The target was a GST N-terminal domain-containing protein from the Parcubacteria group.

Target sequence: MDYKLILYVKTDCPYCEKVRARAGELNITLEERNIAQMEYLDELMERGGKRQVPFLLDEERGVSMYESDDIIQYLEGRTSK

Starting antibody Fv, with each chain numbered sequentially: VH: EVQLQQSGAELVRAGSSVKMSCKASGYTFTYSFMNWVKQRPGQGLEWIGYISLDSGSTKYNEKFKGKTTLTVDKSSSTAYMQLRSLTSEDSAVYFCARGIKGSRPSSLGYWGQGTTLTVSS VL: DISMTQGTSSLSARLGDRVTISCRASQDIVRLFNWYQQKPDGTVSLLIYYASKLHSGVPSRFSGSGSGTDYSLTISTLEQEDIATYFCQQAFDLPLTFGGGTKLEIK

Computed backbone of the complex, before any changes:
Amino acid sequence: MDYKLILYVKTDCPYCEKVRARAGELNITLEERNIAQMEYLDELMERGGKRQVPFLLDEERGVSMYESDDIIQYLEGRTSK
Amino acid sequence: EVQLQQSGAELVRAGSSVKMSCKASGYTFTYSFMNWVKQRPGQGLEWIGYISLDSGSTKYNEKFKGKTTLTVDKSSSTAYMQLRSLTSEDSAVYFCARGIKGSRPSSLGYWGQGTTLTVSS
Amino acid sequence: DISMTQGTSSLSARLGDRVTISCRASQDIVRLFNWYQQKPDGTVSLLIYYASKLHSGVPSRFSGSGSGTDYSLTISTLEQEDIATYFCQQAFDLPLTFGGGTKLEIK
């Protein structure tokens, strides 16, 4: 697996937990970046434009998105052939 | 506001190479991709590839692999596309385009004006 | 590669008409789907992203819908400035691919 899926998160984030749980069910590995670290908050603001989590980045495909339901739909789409 | 300014029209001989530019202004270009799109006269749009403006990493449509080289100069906020071994089939308008910020970087919200390439025999 | 099929290459309508342009993907693209407008002078602009979201500055007479493989663009009340070619595009997988375009003319 040559690409990584990055999920920007924060501590105590129910919508982030929803995404994490679904990714686990799909056997998808997410690299989590907690925006409590200023570097990751800066990245989120540059890439997404809003201080809002969860935010998914698939850099290999040039895809990024807010909203946990949209993120889950995307992850499910990646696991179908 | 994001603006993409492309270099001027080119008239070149078959067999040569050409390098065209796309200068970005009006925003920070980090964590973004510059896409390139080909349009032959009276025809549709073909995605050539993109380059990460941050890392310089590229992805090419297989159809254009070997024909094209994408590069970026971060200090001048300029992306470049080189086409080699030109034939008449390379005669087209070439656009650079960037994704919208936020949810969909492959939704091409900002387009350059296009560079017309004419390849003569 | 995911192919995008616009069933109509040319469409004529009157000012004030409701116009719908269709596009079909060769597989489910999970609404990672965009519409573009190319004016006669060659200018290309994004109209709709994620199947139904209007890009900034796009008039509200434009709307998008669809899911799975089938998508559409609707212009609720056709205006003179809407003379253009409309392209669909999938953003689900590489290579990014476009439909063949639908040229809209006003009669």

All structures and binding outcomes here were predicted by modelling rather than measured.

Round 1 tested heavy p.Ser55Asp in CDR-H2, where the serine made no steady contact with the target. The mutation was predicted to be harmful, and the starting design remained the running best. No reliable complex emerged, so contacts could not explain the loss.

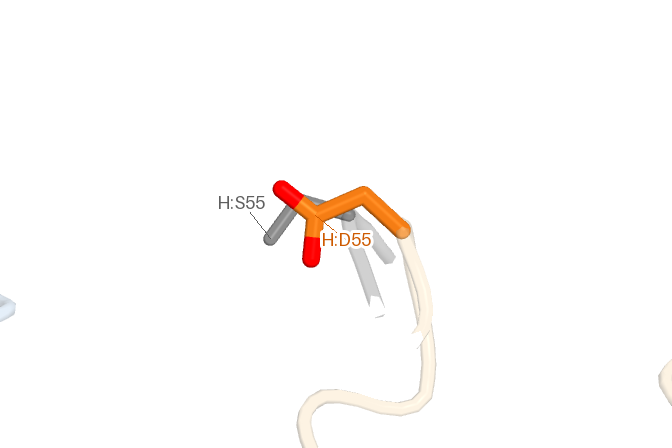
Heavy p.Ser55Asp, with the old side chain gray and the new one orange; target residues, blue in these close-ups, are too distant to be drawn. In every panel, a dashed line is a polar contact in that particular model; the text follows the consensus of the predictions, so the two can differ.

Round 2 tried heavy p.Lys101Phe in CDR-H3. The lysine only grazed the target's helical stretch from Met45 to Gly48. The change was predicted to be very harmful and yielded no dependable pose. A bulky, uncharged ring may have suited the neighborhood of target Glu46 less than a flexible, positive side chain.

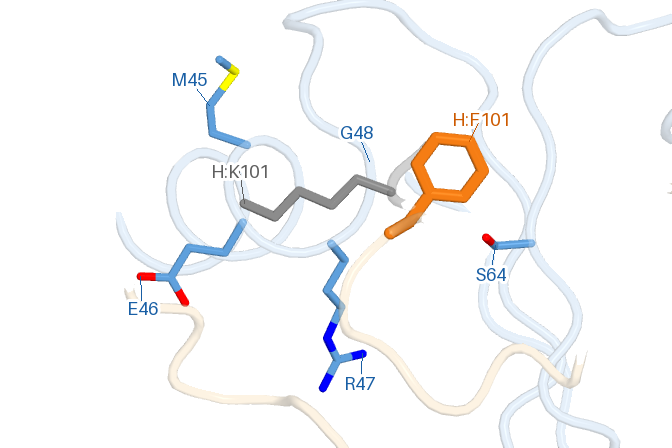
Heavy p.Lys101Phe with target Met45, Glu46, Arg47, Gly48 and Ser64.

In round 3, light p.Tyr50Ile replaced a CDR-L2 tyrosine that lay against target Asp70 and hydrogen-bonded to it. This was predicted to be very harmful, and the complex could not be modelled with confidence. Isoleucine offered neither a flat ring nor a hydroxyl, and probably fitted the aspartate poorly.

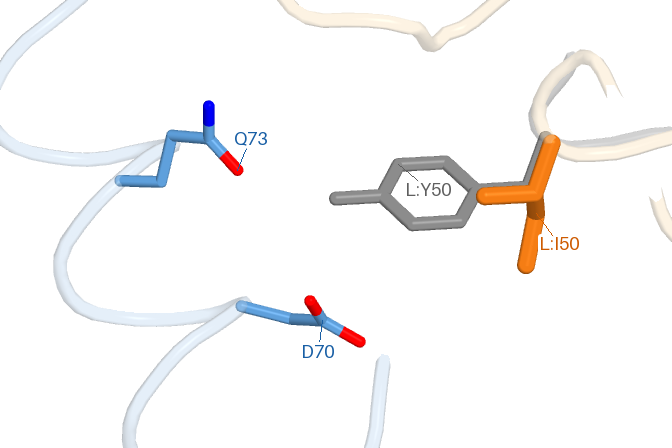
Light p.Tyr50Ile with target Asp70 and Gln73.

Round 4 combined heavy p.Lys101Arg + p.Arg104Ala. Lys101 had only its glancing contacts, while Arg104 hydrogen-bonded to the backbone of target Ser64 and rested on Met65. Predicted to be helpful, the pair became the running best.

Arg101 formed a salt bridge with target Glu46, hydrogen-bonded to its backbone and lay against Gly48 and Gly49. Ala104 merely brushed target Gly62 and Ser64, and light Tyr50 lost its hydrogen bond to Asp70. Arginine's broad, charged tip plausibly suited this helix end, although neither mutation was tested alone.

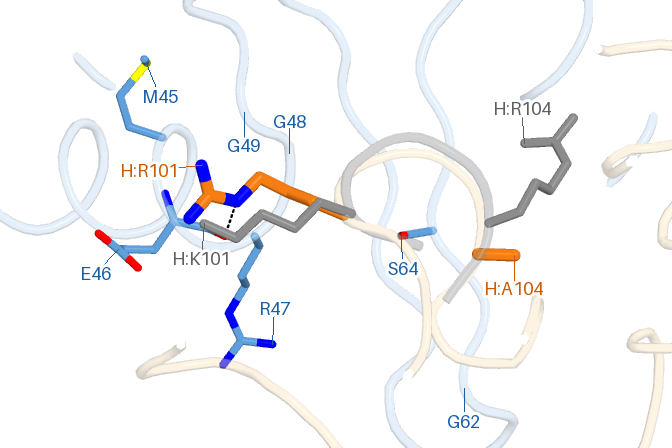
Heavy p.Lys101Arg + p.Arg104Ala with target Met45 to Gly49, Gly62 and Ser64.

Round 5 introduced heavy p.Ser106Gln, where the serine hydrogen-bonded to the backbone of target Gly62 in a strand. The mutation was predicted to be helpful and joined the running best.

Glutamine packed against Gly62 instead. Heavy Gly102 gained a backbone hydrogen bond to target Ser64, and heavy Ser103 reached Met65 and the backbone of Tyr66. Heavy Tyr31 lost its contact with Glu43, as did heavy Pro105 with Gly62. The benefit may have come from CDR-H3 settling differently along the strand.

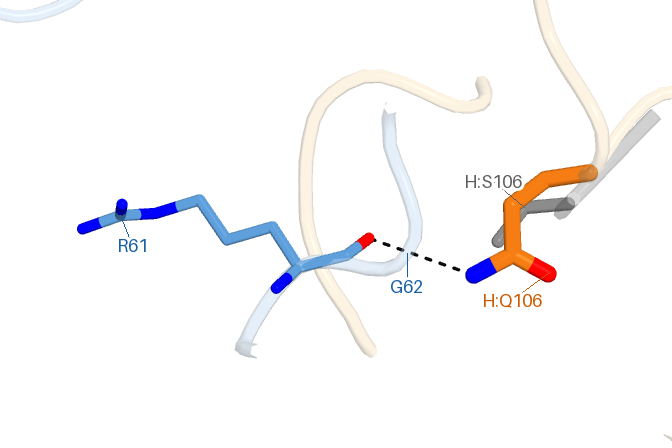
Heavy p.Ser106Gln with target Arg61 and Gly62.

Round 6 paired heavy p.Arg101Ile + light p.Phe92Gln. The arginine bonded to the backbone of target Glu46 and covered Arg47 to Gly49. The CDR-L3 phenylalanine packed against target Tyr74 and Arg78, and its backbone hydrogen-bonded to Arg78. Together the mutations were predicted to be very harmful. No reliable pose remained, and the cost of losing the charge could not be separated from that of losing the ring.

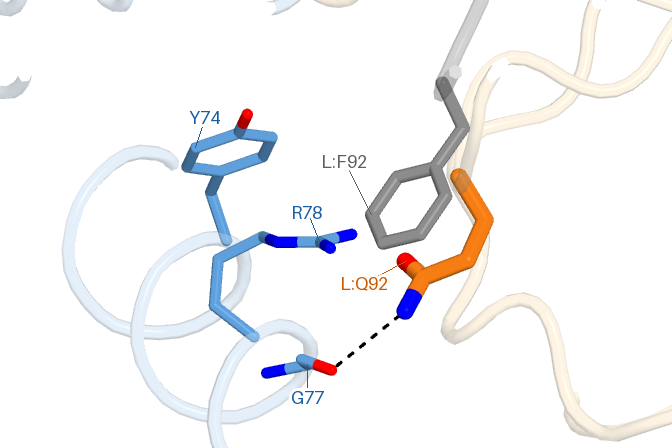
Light p.Phe92Gln with target Tyr74, Gly77 and Arg78.

Round 7 tested light p.Tyr50Trp, with the tyrosine now simply resting on target Asp70. The larger ring was predicted to be very harmful.

Tryptophan touched both Asp70 and Met65, light Lys53 gained a salt bridge to Asp70, and heavy Tyr50 reached Glu60 and Arg61. However, heavy Gly102 lost its backbone bond to Arg47, and heavy Ser103 left Met65 and Tyr66. The extra bulk may have displaced CDR-H3. Since isoleucine had also fared badly, tyrosine's particular shape seemed to matter.

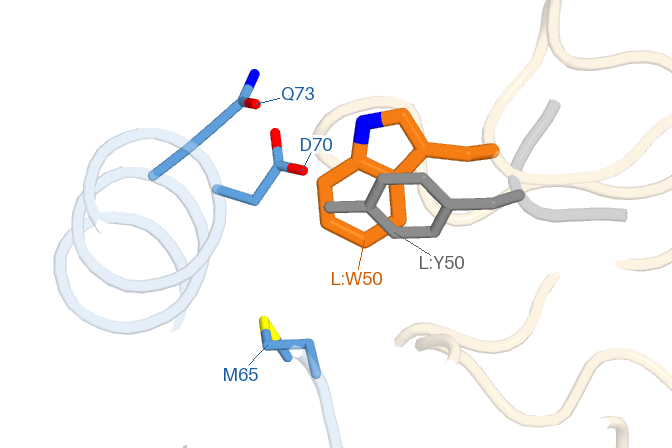
Light p.Tyr50Trp with target Met65, Asp70 and Gln73.

In round 8, light p.Phe92Leu changed the ring lying on target Tyr74 and Arg78. It was predicted to be very harmful and gave no trustworthy complex. Hydrophobicity alone was apparently insufficient, perhaps because a flat aromatic face packs better against tyrosine and arginine.

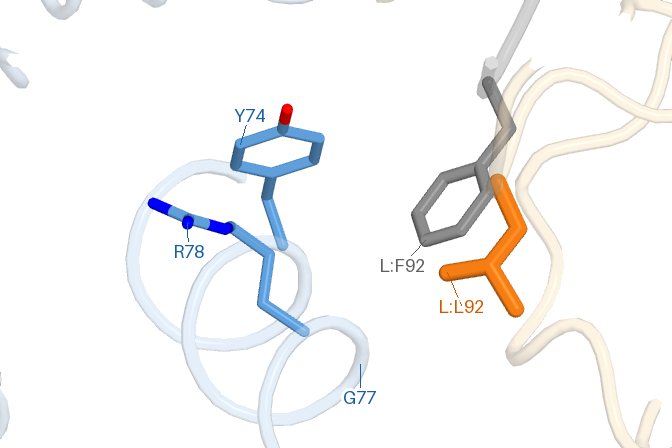
Light p.Phe92Leu with target Tyr74, Gly77 and Arg78.

Round 9 made light p.Leu32Gln in CDR-L1, where leucine nestled against target Val63, Met65 and Tyr74. This mutation was predicted to be very harmful.

Glutamine kept only a faint contact with Tyr74. Heavy Gly102 lost its bonds to Arg47 and Ser64, and heavy Ser103 left Met65, despite new contacts from the Tyr50 of each chain. A polar amide was probably a poor match for this hydrophobic patch.

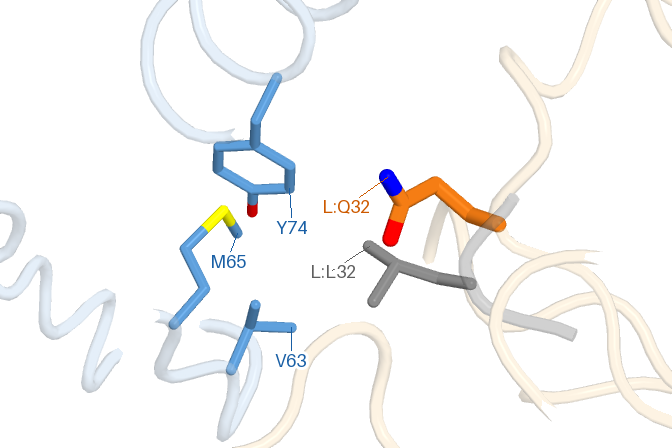
Light p.Leu32Gln with target Val63, Met65 and Tyr74.

Round 10 tried light p.Leu32Val at the same three-residue patch. It was predicted to be harmful, though less so than glutamine. Valine retained Tyr74 but lost Val63 and Met65, while heavy Pro105 regained Gly62. The site appeared to need leucine's reach as well as its nonpolar character.

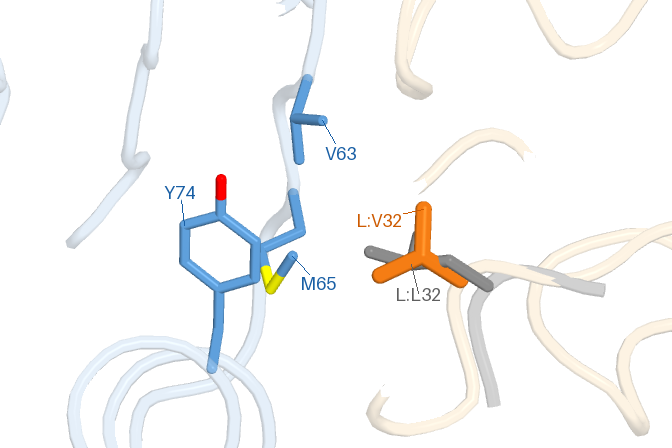
Light p.Leu32Val with target Val63, Met65 and Tyr74.

Round 11, light p.Phe92Tyr, added a hydroxyl to the ring packed against target Tyr74 and Arg78. The addition was predicted to be harmful. Tyrosine preserved those contacts and added a hydrogen bond to the backbone of Gly77, so the contacts did not explain the decline. The retained ring may explain why it fared better than leucine.

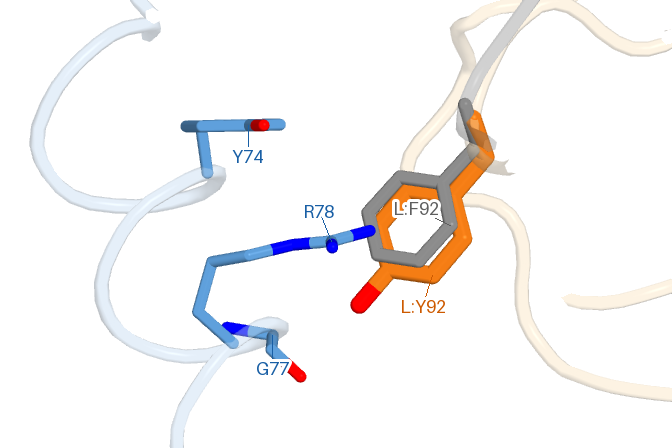
Light p.Phe92Tyr with target Tyr74, Gly77 and Arg78.

Round 12 combined light p.Arg31Gln + p.Phe92Asp. Arg31 scarcely touched target Gln73, while Phe92 lay on Tyr74 and Arg78. The combination was predicted to be very harmful, with no credible pose. Any attraction between aspartate and Arg78 apparently failed to compensate, though the two mutations' effects remained unresolved.

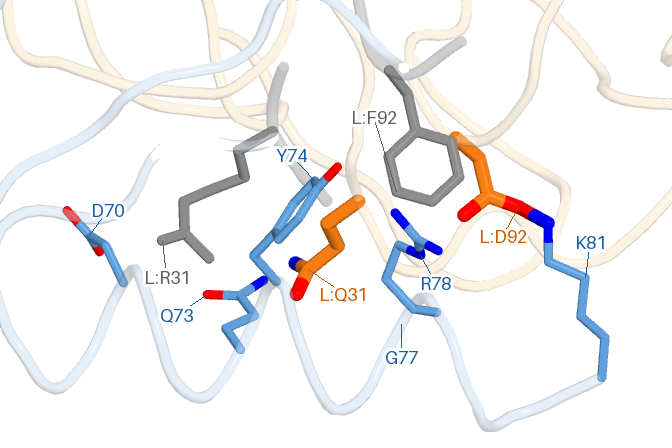
Light p.Arg31Gln + p.Phe92Asp with target Asp70, Gln73, Tyr74, Gly77, Arg78 and Lys81.

Round 13 tested heavy p.Gly102Leu + light p.Phe92Ile. The glycine's backbone hydrogen-bonded to target Arg47 and Ser64, and the phenylalanine held its usual place on Tyr74 and Arg78. These mutations were predicted to be very harmful, and no reliable complex was obtained. Leucine could have crowded the close backbone approach, but losing the ring might alone have been enough.

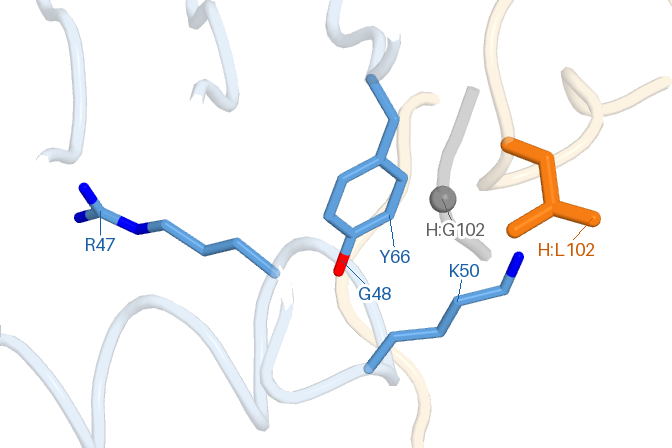
Heavy p.Gly102Leu with target Arg47, Gly48, Lys50 and Tyr66.

In round 14, light p.Phe92Gly removed the side chain covering target Tyr74 and Arg78. The removal was predicted to be very harmful.

Glycine made no lasting contact. Light Asp93 lost its salt bridge to Arg78 and light Leu32 left Met65, although light Tyr50 and Lys53 gained polar contacts with Gln73 and Asp70, respectively. The ring seemed to help position its neighbors as well as provide packing.

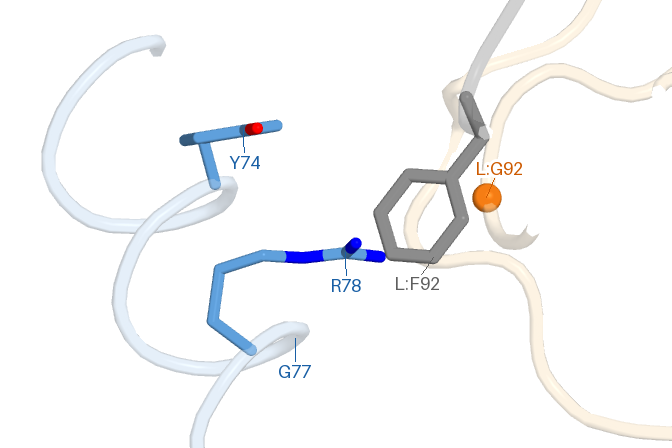
Light p.Phe92Gly with target Tyr74, Gly77 and Arg78.

Round 15 introduced light p.Leu96Tyr in CDR-L3, where leucine had no steady target contact. The mutation was predicted to be helpful and was carried into the running best.

Tyrosine hydrogen-bonded to the backbone of target Gly62, probably because its length brought a hydroxyl within reach of the strand. Heavy Thr28, Tyr31 and Tyr50 gained contacts with Glu46, Glu43 and Gly62, respectively. Heavy Arg101 gave up packing on Arg47 and Gly48, and heavy Gly102 lost its bond to Ser64.

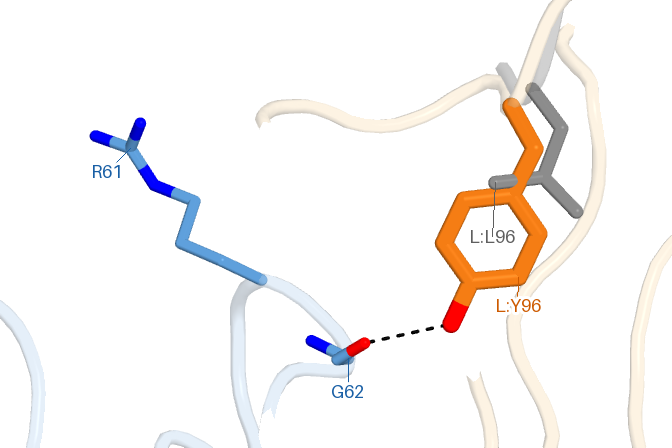
Light p.Leu96Tyr with target Arg61 and Gly62.

Round 16 tested heavy p.Phe33Tyr in CDR-H1, at another residue without steady target contact. It was predicted to be harmful and was not kept. The tyrosine hydrogen-bonded to target Glu59 in a loop, a gain that left the poorer outcome unexplained.

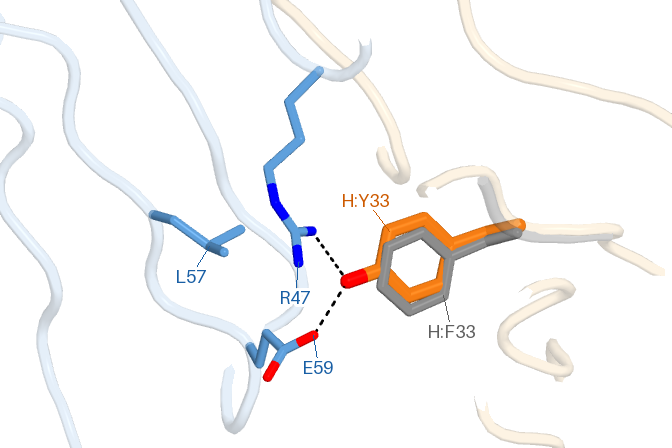
Heavy p.Phe33Tyr with target Arg47, Leu57 and Glu59.

The best design overall carried heavy p.Lys101Arg + p.Arg104Ala + p.Ser106Gln and light p.Leu96Tyr. It had a confidently modelled interface and was predicted to bind far better than the start.

Final design: VH: EVQLQQSGAELVRAGSSVKMSCKASGYTFTYSFMNWVKQRPGQGLEWIGYISLDSGSTKYNEKFKGKTTLTVDKSSSTAYMQLRSLTSEDSAVYFCARGIRGSAPQSLGYWGQGTTLTVSS VL: DISMTQGTSSLSARLGDRVTISCRASQDIVRLFNWYQQKPDGTVSLLIYYASKLHSGVPSRFSGSGSGTDYSLTISTLEQEDIATYFCQQAFDLPYTFGGGTKLEIK

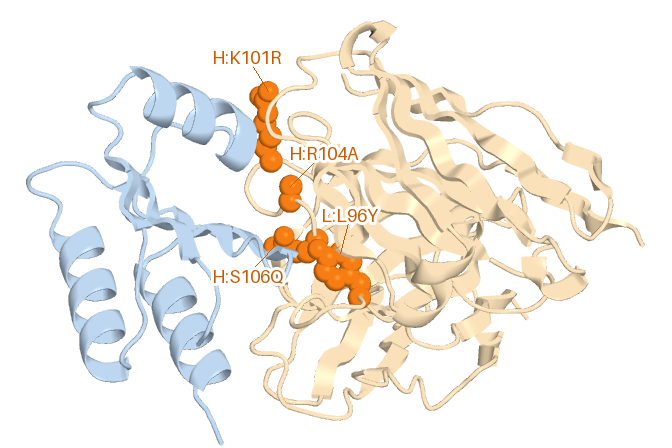
The final complex, with the target pale blue, the binder pale orange and side chains that differ from the start as orange spheres.

Against the target's Glu43 to Gly49 stretch, the predictions favored a long, positive side chain at heavy 101, with arginine pairing with Glu46, supported by heavy Thr28, Tyr31 and the backbone of Gly102. Along the Gly62 to Ser64 strand, they favored heavy Gln106 and light Tyr96, which both ended up bonding to the target's backbone.

On the light chain, they favored leucine at 32 for the Val63, Met65 and Tyr74 patch, tyrosine at 50 against Asp70, and phenylalanine at 92 against Tyr74 and Arg78. Salt bridges from heavy Lys59 to Glu60 and from light Asp93 to Arg61 and Arg78 completed the interface, though neither position was varied.

The predictions disfavored a hydrophobic residue at heavy 101, a shorter or polar one at light 32, isoleucine or tryptophan at light 50, and above all the loss of the ring at light 92. An added hydrogen bond was not enough by itself, as the tyrosines at light 92 and heavy 33 showed.